# Substitutions in a nanobody against a bacterial HIT domain-containing protein

The target was a bacterial HIT domain-containing protein: MKDCIFCRIIKGEIPKQFDFESDVLVVFPDINPSADIHLLIVPKQHIEAIESIEKEHARLLFEVYQTVSSLVAKNNLKDNFYRVVVNGGKAQHVPHLHFHLLGGQWKKMV

The starting nanobody, numbered sequentially along its chain, was: QVQLVESGGGLVQAGGSLRLSCTASGRTDSIKQIAWFRQAPGKERDRVSAIFLKTDSTWYHDSVKGRFTISRDNAKNTVYLQMNSLKPEDTAVYYCAASNDYLSTKPEEYDYWGQGTQVTVSS

All structures and binding effects were computed rather than measured, and would need testing by experiment.

(1) Binder Phe52 in CDR2, which lay against target Phe20 and Ser22, was changed to Ser. The predicted call was far worse than the starting design. No reliable binding arrangement emerged, suggesting that a small hydroxyl side chain could not replace the aromatic ring's nonpolar contact.

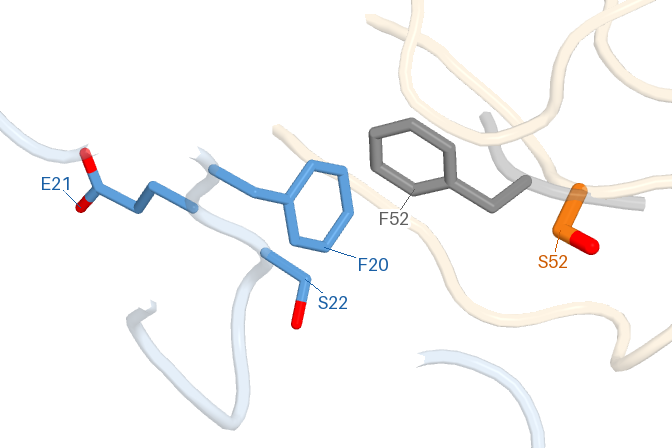
Phe52 to Ser beside target Phe20, Glu21 and Ser22, with the old side chain gray, the new one orange and target residues blue. Throughout, dashed lines are the polar contacts of just the one model drawn; some don't hold up in repeat predictions, and the text doesn't count them.

(2) Binder Lys32 in CDR1, which had no consistent target contact, was changed to Glu. So edited, the nanobody was predicted to bind more strongly, and it became the best design so far. Glu32 only grazed target Ser70, but binder Ser57 and Trp59 gained hydrogen bonds to target Asp23 and Glu21, respectively. The charge reversal may have helped indirectly, by altering how the binder sat.

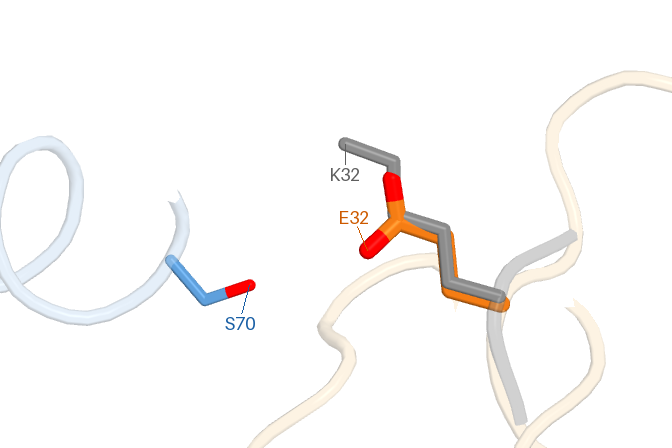
Lys32 to Glu beside target Ser70.

(3) Binder Pro107 in CDR3, which made no lasting contact with the target, was changed to Ala. In the modelled complex, the variant bound about as favorably as the best design so far and was not kept. Alanine also stayed clear of the target, which probably explained the indifference.

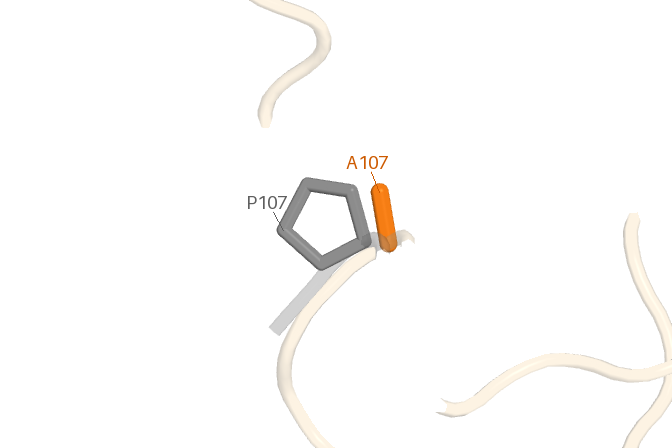
Pro107 to Ala, with no target residue near enough to draw.

(4) Thr55 to Asn and Trp59 to Arg were combined in the binder's CDR2. Thr55 had rested against target Phe62, Glu63 and Gln66, its backbone hydrogen-bonded to target Arg59, while Trp59 had packed against and hydrogen-bonded to target Glu21. Binding was expected to be far weaker than that of the best design so far. The complex could not be modelled with confidence. Either substitution could have disrupted the packing.

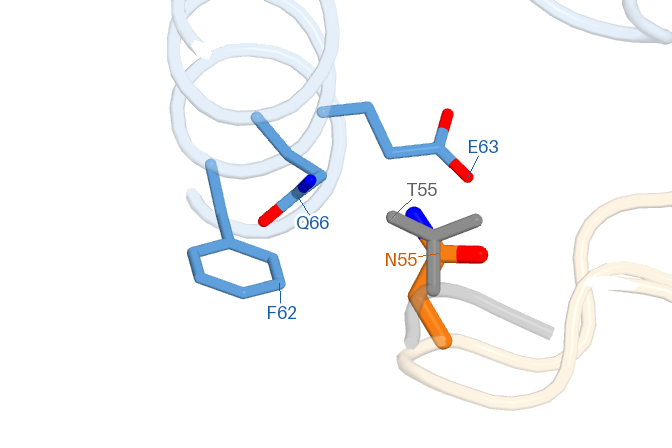
Thr55 to Asn, laid onto the earlier design's pose, beside target Phe62, Glu63 and Gln66.

(5) Binder Lys54 in CDR2, which only brushed target Phe62 and Gln66, was changed to Asn. The computed verdict was a gain, and Asn54 was carried forward with Glu32. It packed against target Phe62 and hydrogen-bonded to Gln66. A short, neutral amide apparently fitted this helix better than a long, flexible lysine.

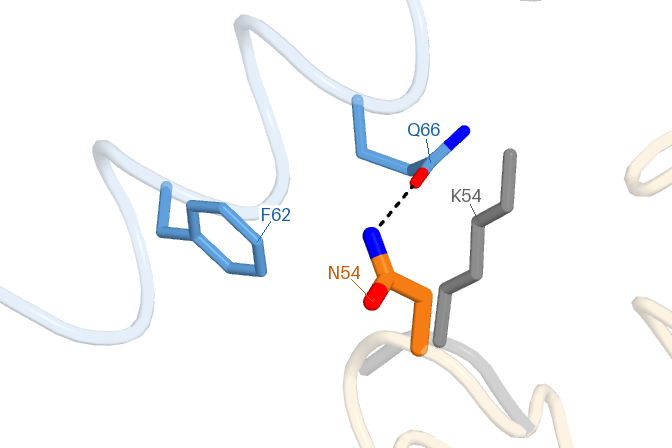
Lys54 to Asn beside target Phe62 and Gln66.

(6) Asp56 to Tyr and Ser57 to Ile were combined in CDR2. Asp56 had lightly touched target Arg59, and Ser57 had hydrogen-bonded to target Asp23, Arg59 and Glu63. The variant was a far weaker predicted binder than the best design so far. It found no dependable placement. A branched, nonpolar isoleucine would lose serine's bonds and might crowd its charged neighbors, although the tyrosine could also have contributed.

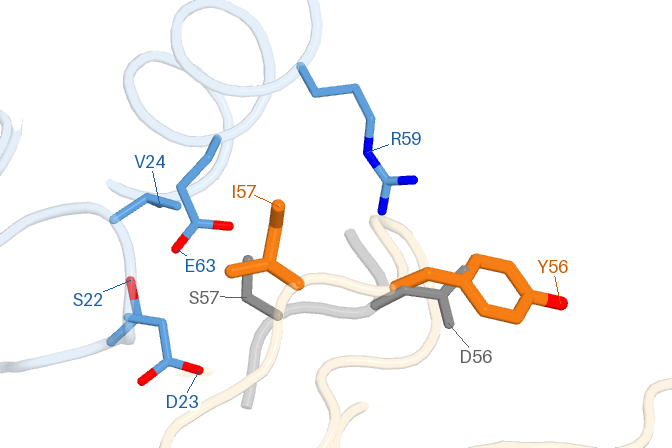
Ser57 to Ile and Asp56 to Tyr beside target Ser22, Asp23, Val24, Arg59 and Glu63.

(7) Binder Tyr102 in CDR3, which contacted target Phe20, Gln66 and Ser70 and hydrogen-bonded to Glu63, was changed to Arg. The predicted call was little difference, and tyrosine stayed. Arginine kept those packing partners, formed a salt bridge with target Glu63 and hydrogen-bonded to Thr67. CDR2 gained a backbone bond to target Arg59 but lost contacts with Asp23, Phe62 and Gln66, so gains and losses may have cancelled.

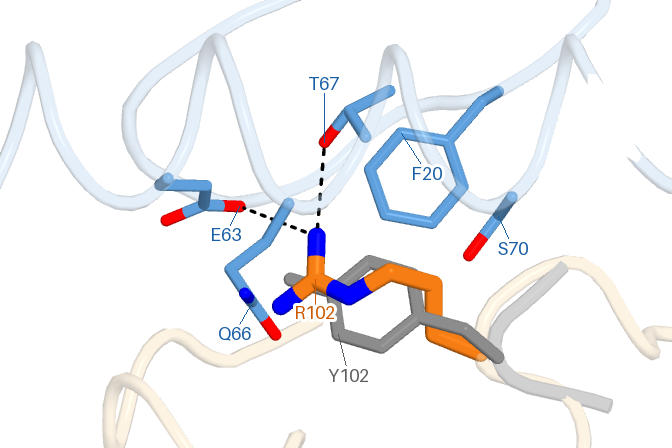
Tyr102 to Arg beside target Phe20, Glu63, Gln66, Thr67 and Ser70.

(8) Binder Asn54 to Leu was paired with Leu103 to Tyr in CDR3. Asn54 had engaged target Phe62 and Gln66, and Leu103 had nestled among target Phe20, Ser70, Leu71 and Lys74. With these substitutions, the nanobody was predicted to bind far less strongly. No convincing complex formed. Tyrosine may have been too bulky, and Leu54 could not supply the amide's hydrogen bond, but neither effect was isolated.

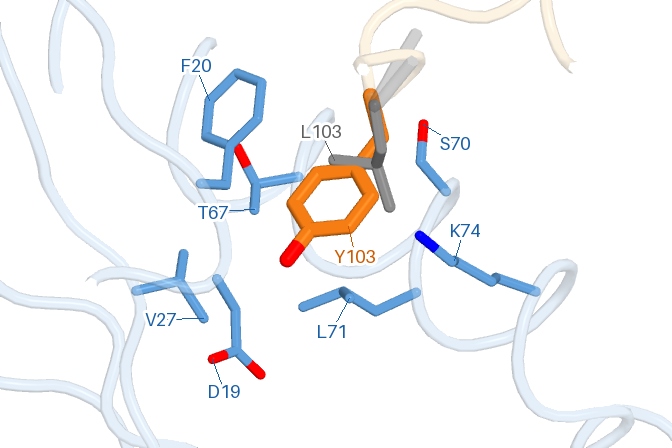
Leu103 to Tyr beside target Phe20, Ser70, Leu71, Lys74 and their neighbors.

(9) Binder Thr58 in CDR2 and Thr105 in CDR3 were both changed to Lys. Thr58 had hydrogen-bonded through its backbone to target Asp23, while Thr105 had no regular partner. In the modelled complex, the variant bound more favorably than the best design so far, and both lysines were carried forward. Lys58 kept the backbone bonds, and Lys105 hydrogen-bonded to the backbone of target Phe18. Elsewhere in the binder, Thr55 regained its backbone bond to target Arg59, Ser57 lost its bond to target Asp23, and framework Lys65 approached the like-charged target Lys44. Lysine's reach and charge may have suited this acidic stretch of the target, though neither substitution could be credited alone.

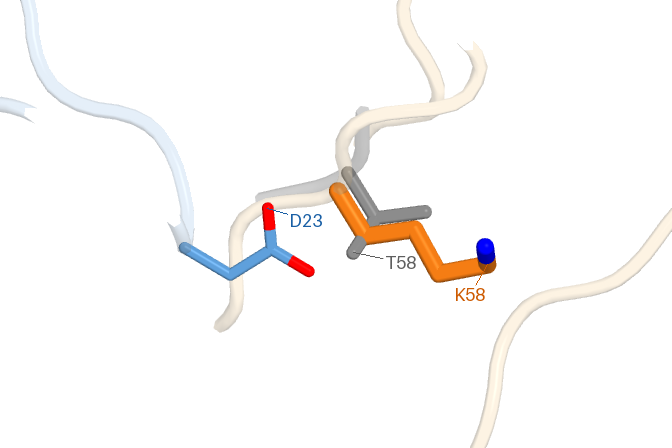
Thr58 to Lys beside target Asp23.

(10) Binder Thr55, seated against target Phe62, Glu63 and Gln66, was changed to Tyr. Binding was expected to be far weaker than that of the best design so far. Tyr55 kept the backbone bond to target Arg59 but packed against that residue instead of Gln66, and binder Tyr102 lost contact with target Ser70. The ring was probably too large to sit as threonine had.

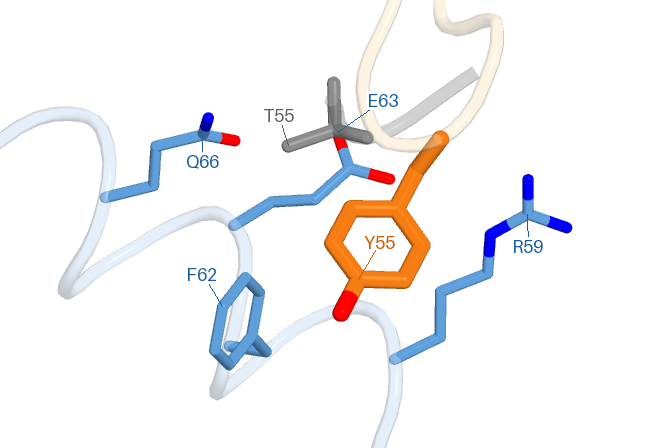
Thr55 to Tyr beside target Arg59, Phe62, Glu63 and Gln66.

(11) Binder Ser57, hydrogen-bonded to target Arg59 and Glu63, was changed to Asn. The computed verdict was a large loss. Asn57 bonded to target Ser22 and Glu63 and pressed against Val24, but lost Arg59. Despite the added contacts, even this modestly larger side chain may have crowded the space between the target's loop and helix.

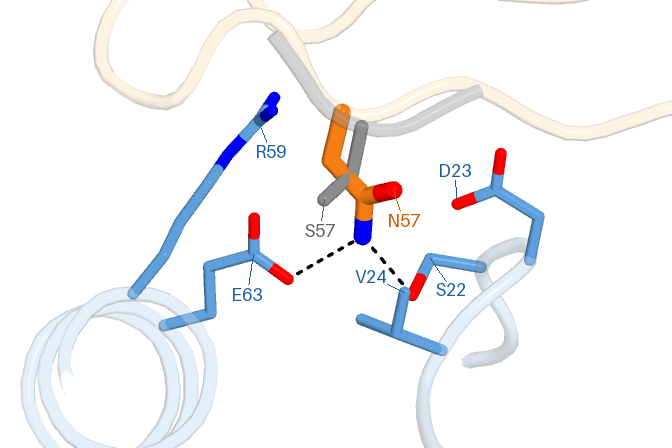
Ser57 to Asn beside target Ser22, Asp23, Val24, Arg59 and Glu63.

(12) Binder Ser57, with the same bonds to target Arg59 and Glu63, was changed to His. This variant was a far weaker predicted binder than the best design so far. His57 hydrogen-bonded to target Asp23 and Glu63 and touched Val24, while binder Asn54 and Tyr102 lost their packing against target Phe62 and Ser70, respectively. Accommodating the ring apparently disturbed the fit along the helix.

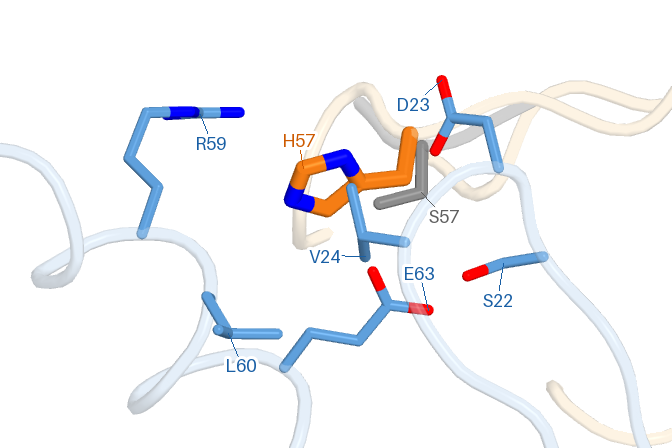
Ser57 to His beside target Ser22, Asp23, Val24, Arg59, Leu60 and Glu63.

(13) Binder Thr55 to Gly was paired with Lys105 to Leu. Thr55 had contacted target Arg59, Phe62, Glu63 and Gln66, and Lys105 had bonded to the target's Phe18 backbone. So edited, the nanobody was predicted to bind far less strongly. Gly55 merely skimmed target Gln66, while Leu105 lay against target Asp19 and Phe20. A new salt bridge from binder Asp101 to target Lys74 apparently could not offset the lost packing and hydrogen bonds, but each substitution's share remained unknown.

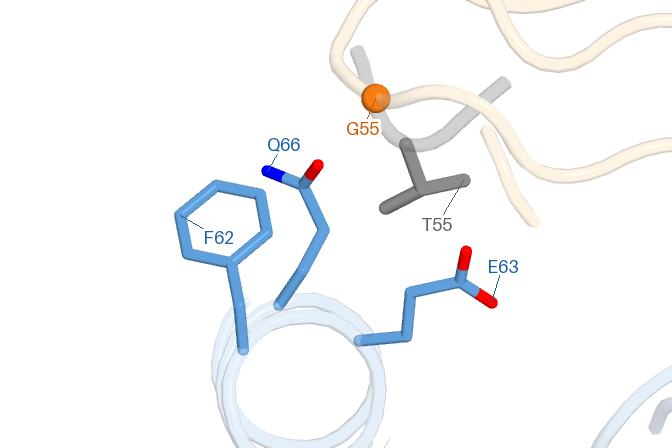
Thr55 to Gly beside target Phe62, Glu63 and Gln66.

(14) Binder Trp59, which lay against and hydrogen-bonded to target Glu21, was changed to Tyr. In the modelled complex, the variant bound about as favorably as the best design so far, and tryptophan was retained. Tyrosine preserved the packing without the hydrogen bond, suggesting that the aromatic surface mattered more than that bond.

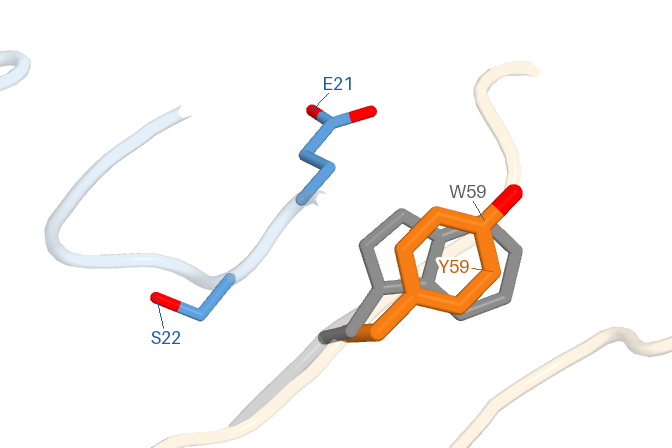
Trp59 to Tyr beside target Glu21 and Ser22.

(15) Binder Thr55, in contact with target Arg59, Phe62, Glu63 and Gln66, was changed to Ile. Binding was expected to be much weaker than that of the best design so far. Ile55 sat instead against target Phe20, Gln66, Thr67 and Ser70, and binder Asn54 lost its hold on target Phe62 and Gln66. The larger, nonpolar side chain appeared to shift CDR2 along the helix.

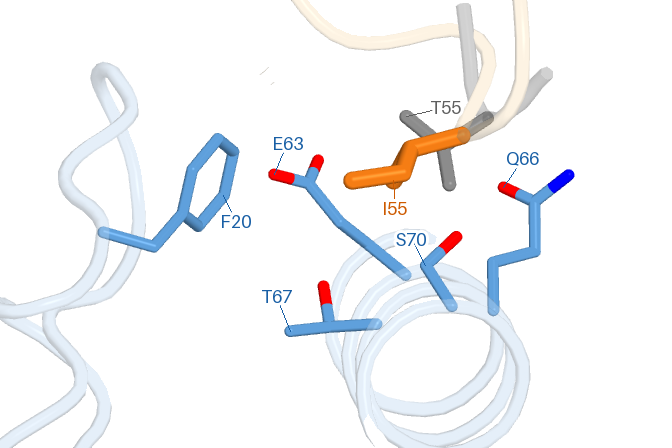
Thr55 to Ile, with the old binder laid onto the new pose, beside target Phe20, Glu63, Gln66, Thr67 and Ser70.

(16) Binder Ser57, the hydrogen-bonding partner of target Arg59 and Glu63, was changed to Gly. The predicted call was essentially no difference, and serine stayed. Gly57 scarcely reached target Glu63 and some nearby contacts were lost, but others appeared, including a salt bridge from binder Asp56 to target Arg59. Small size therefore seemed more important here than serine's bonds.

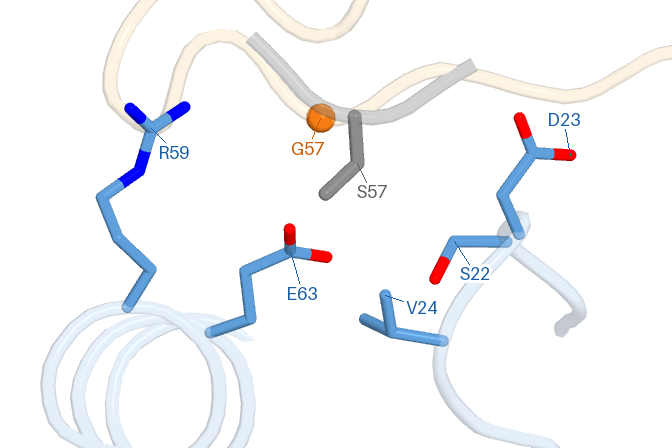
Ser57 to Gly beside target Ser22, Asp23, Val24, Arg59 and Glu63.

(17) Binder Trp59 to Lys was paired with Tyr102 to His. Trp59 had engaged target Glu21, and Tyr102 had contacted target Phe20, Glu63, Gln66 and Ser70. The computed verdict was a large loss. The binder's placement became uncertain. Both positions had tolerated another large side chain, so reduced packing surface was a plausible cause at either.

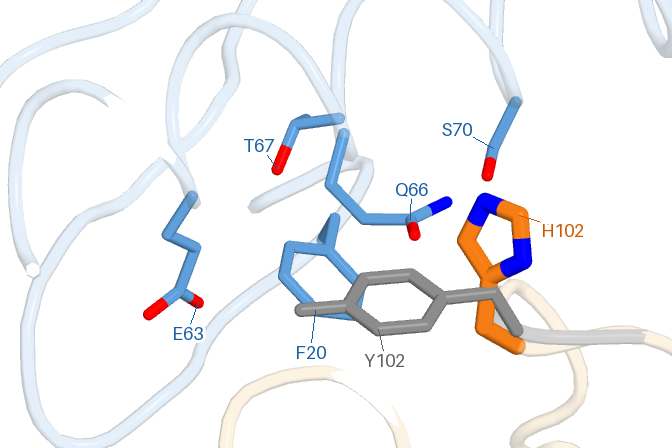
Tyr102 to His, laid onto the earlier design's pose, beside target Phe20, Glu63, Gln66, Thr67 and Ser70.

(18) Binder Thr55 to Ala was paired with Leu103 to Thr. Thr55 had packed against target Phe62, Glu63 and Gln66, and Leu103 against target Phe20, Ser70, Leu71 and Lys74. With both substitutions, the nanobody was predicted to bind less strongly. Ala55 kept its backbone bond but packed only against target Glu63. Thr103 made hydrogen bonds to target Ser70 and Lys74 but no longer reached Leu71. The polar gains probably did not repay the nonpolar contact lost across the two sites.

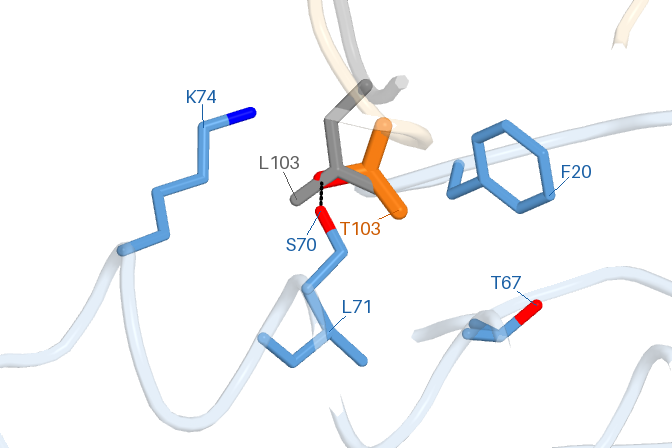
Leu103 to Thr beside target Phe20, Thr67, Ser70, Leu71 and Lys74.

(19) Binder Asn54 to Leu was paired with Ser57 to Arg. Asn54 had contacted target Phe62 and Gln66, and Ser57 had bonded to target Arg59 and Glu63. The variant was a far weaker predicted binder than the best design so far. No trustworthy arrangement was found. Crowding by arginine would fit the other results at position 57, although losing the Asn54 amide may also have mattered.

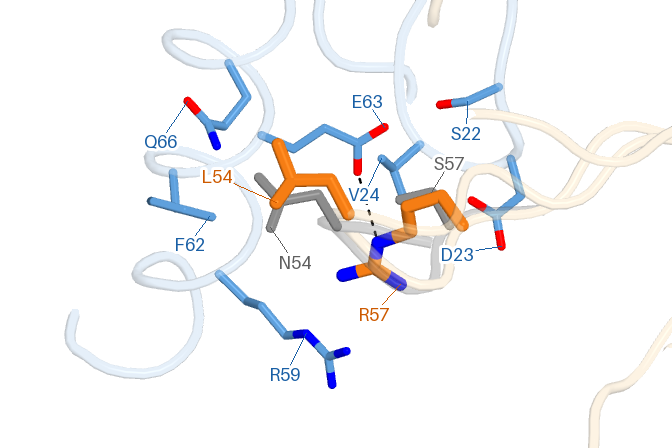
Ser57 to Arg and Asn54 to Leu beside target Asp23, Arg59, Phe62, Glu63, Gln66 and their neighbors.

The best design overall was variant 9, carrying Lys32 to Glu, Lys54 to Asn, Thr58 to Lys and Thr105 to Lys. It was predicted to bind far better than the starting nanobody, with a confidently modelled interface.

Its sequence was: QVQLVESGGGLVQAGGSLRLSCTASGRTDSIEQIAWFRQAPGKERDRVSAIFLNTDSKWYHDSVKGRFTISRDNAKNTVYLQMNSLKPEDTAVYYCAASNDYLSKKPEEYDYWGQGTQVTVSS

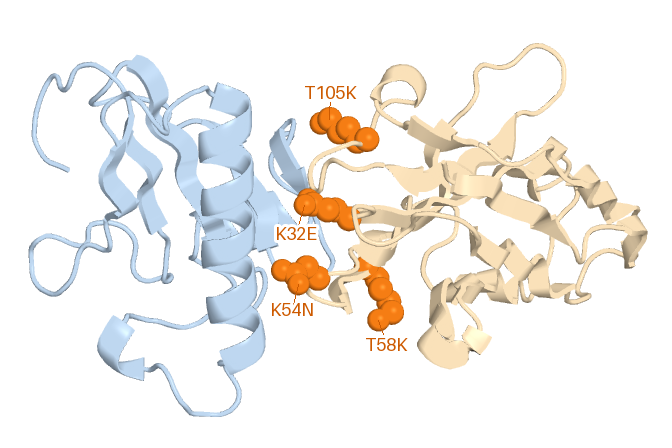
The whole final complex, with the target pale blue, the binder pale orange and side chains that differ from the start as orange spheres.

The predictions favored a binder whose CDR2 and CDR3 covered both the target's Phe18 to Asp23 segment and its helical face from Arg59 to Lys74. In CDR2, they favored aromatic Phe52 against target Phe20, the short amide of Asn54 at target Gln66, and compact, polar Thr55 against the helix. Binder position 57 needed to be small (Ser or Gly), position 58 held target Asp23 through its backbone, and position 59 accepted Trp or Tyr against target Glu21.

In CDR3, the predictions favored Tyr or Arg at 102, both able to pack while bonding to target Glu63. They also favored nonpolar Leu103 near target Phe20 and Leu71, and Lys105 together with CDR2 Lys58, although these preferences rested on paired substitutions. Binder Glu32 was preferred to lysine despite little direct contact. The changes to avoid were removing the ring at binder position 52, placing Tyr or Ile at 55, and enlarging 57, even where the replacement made new contacts.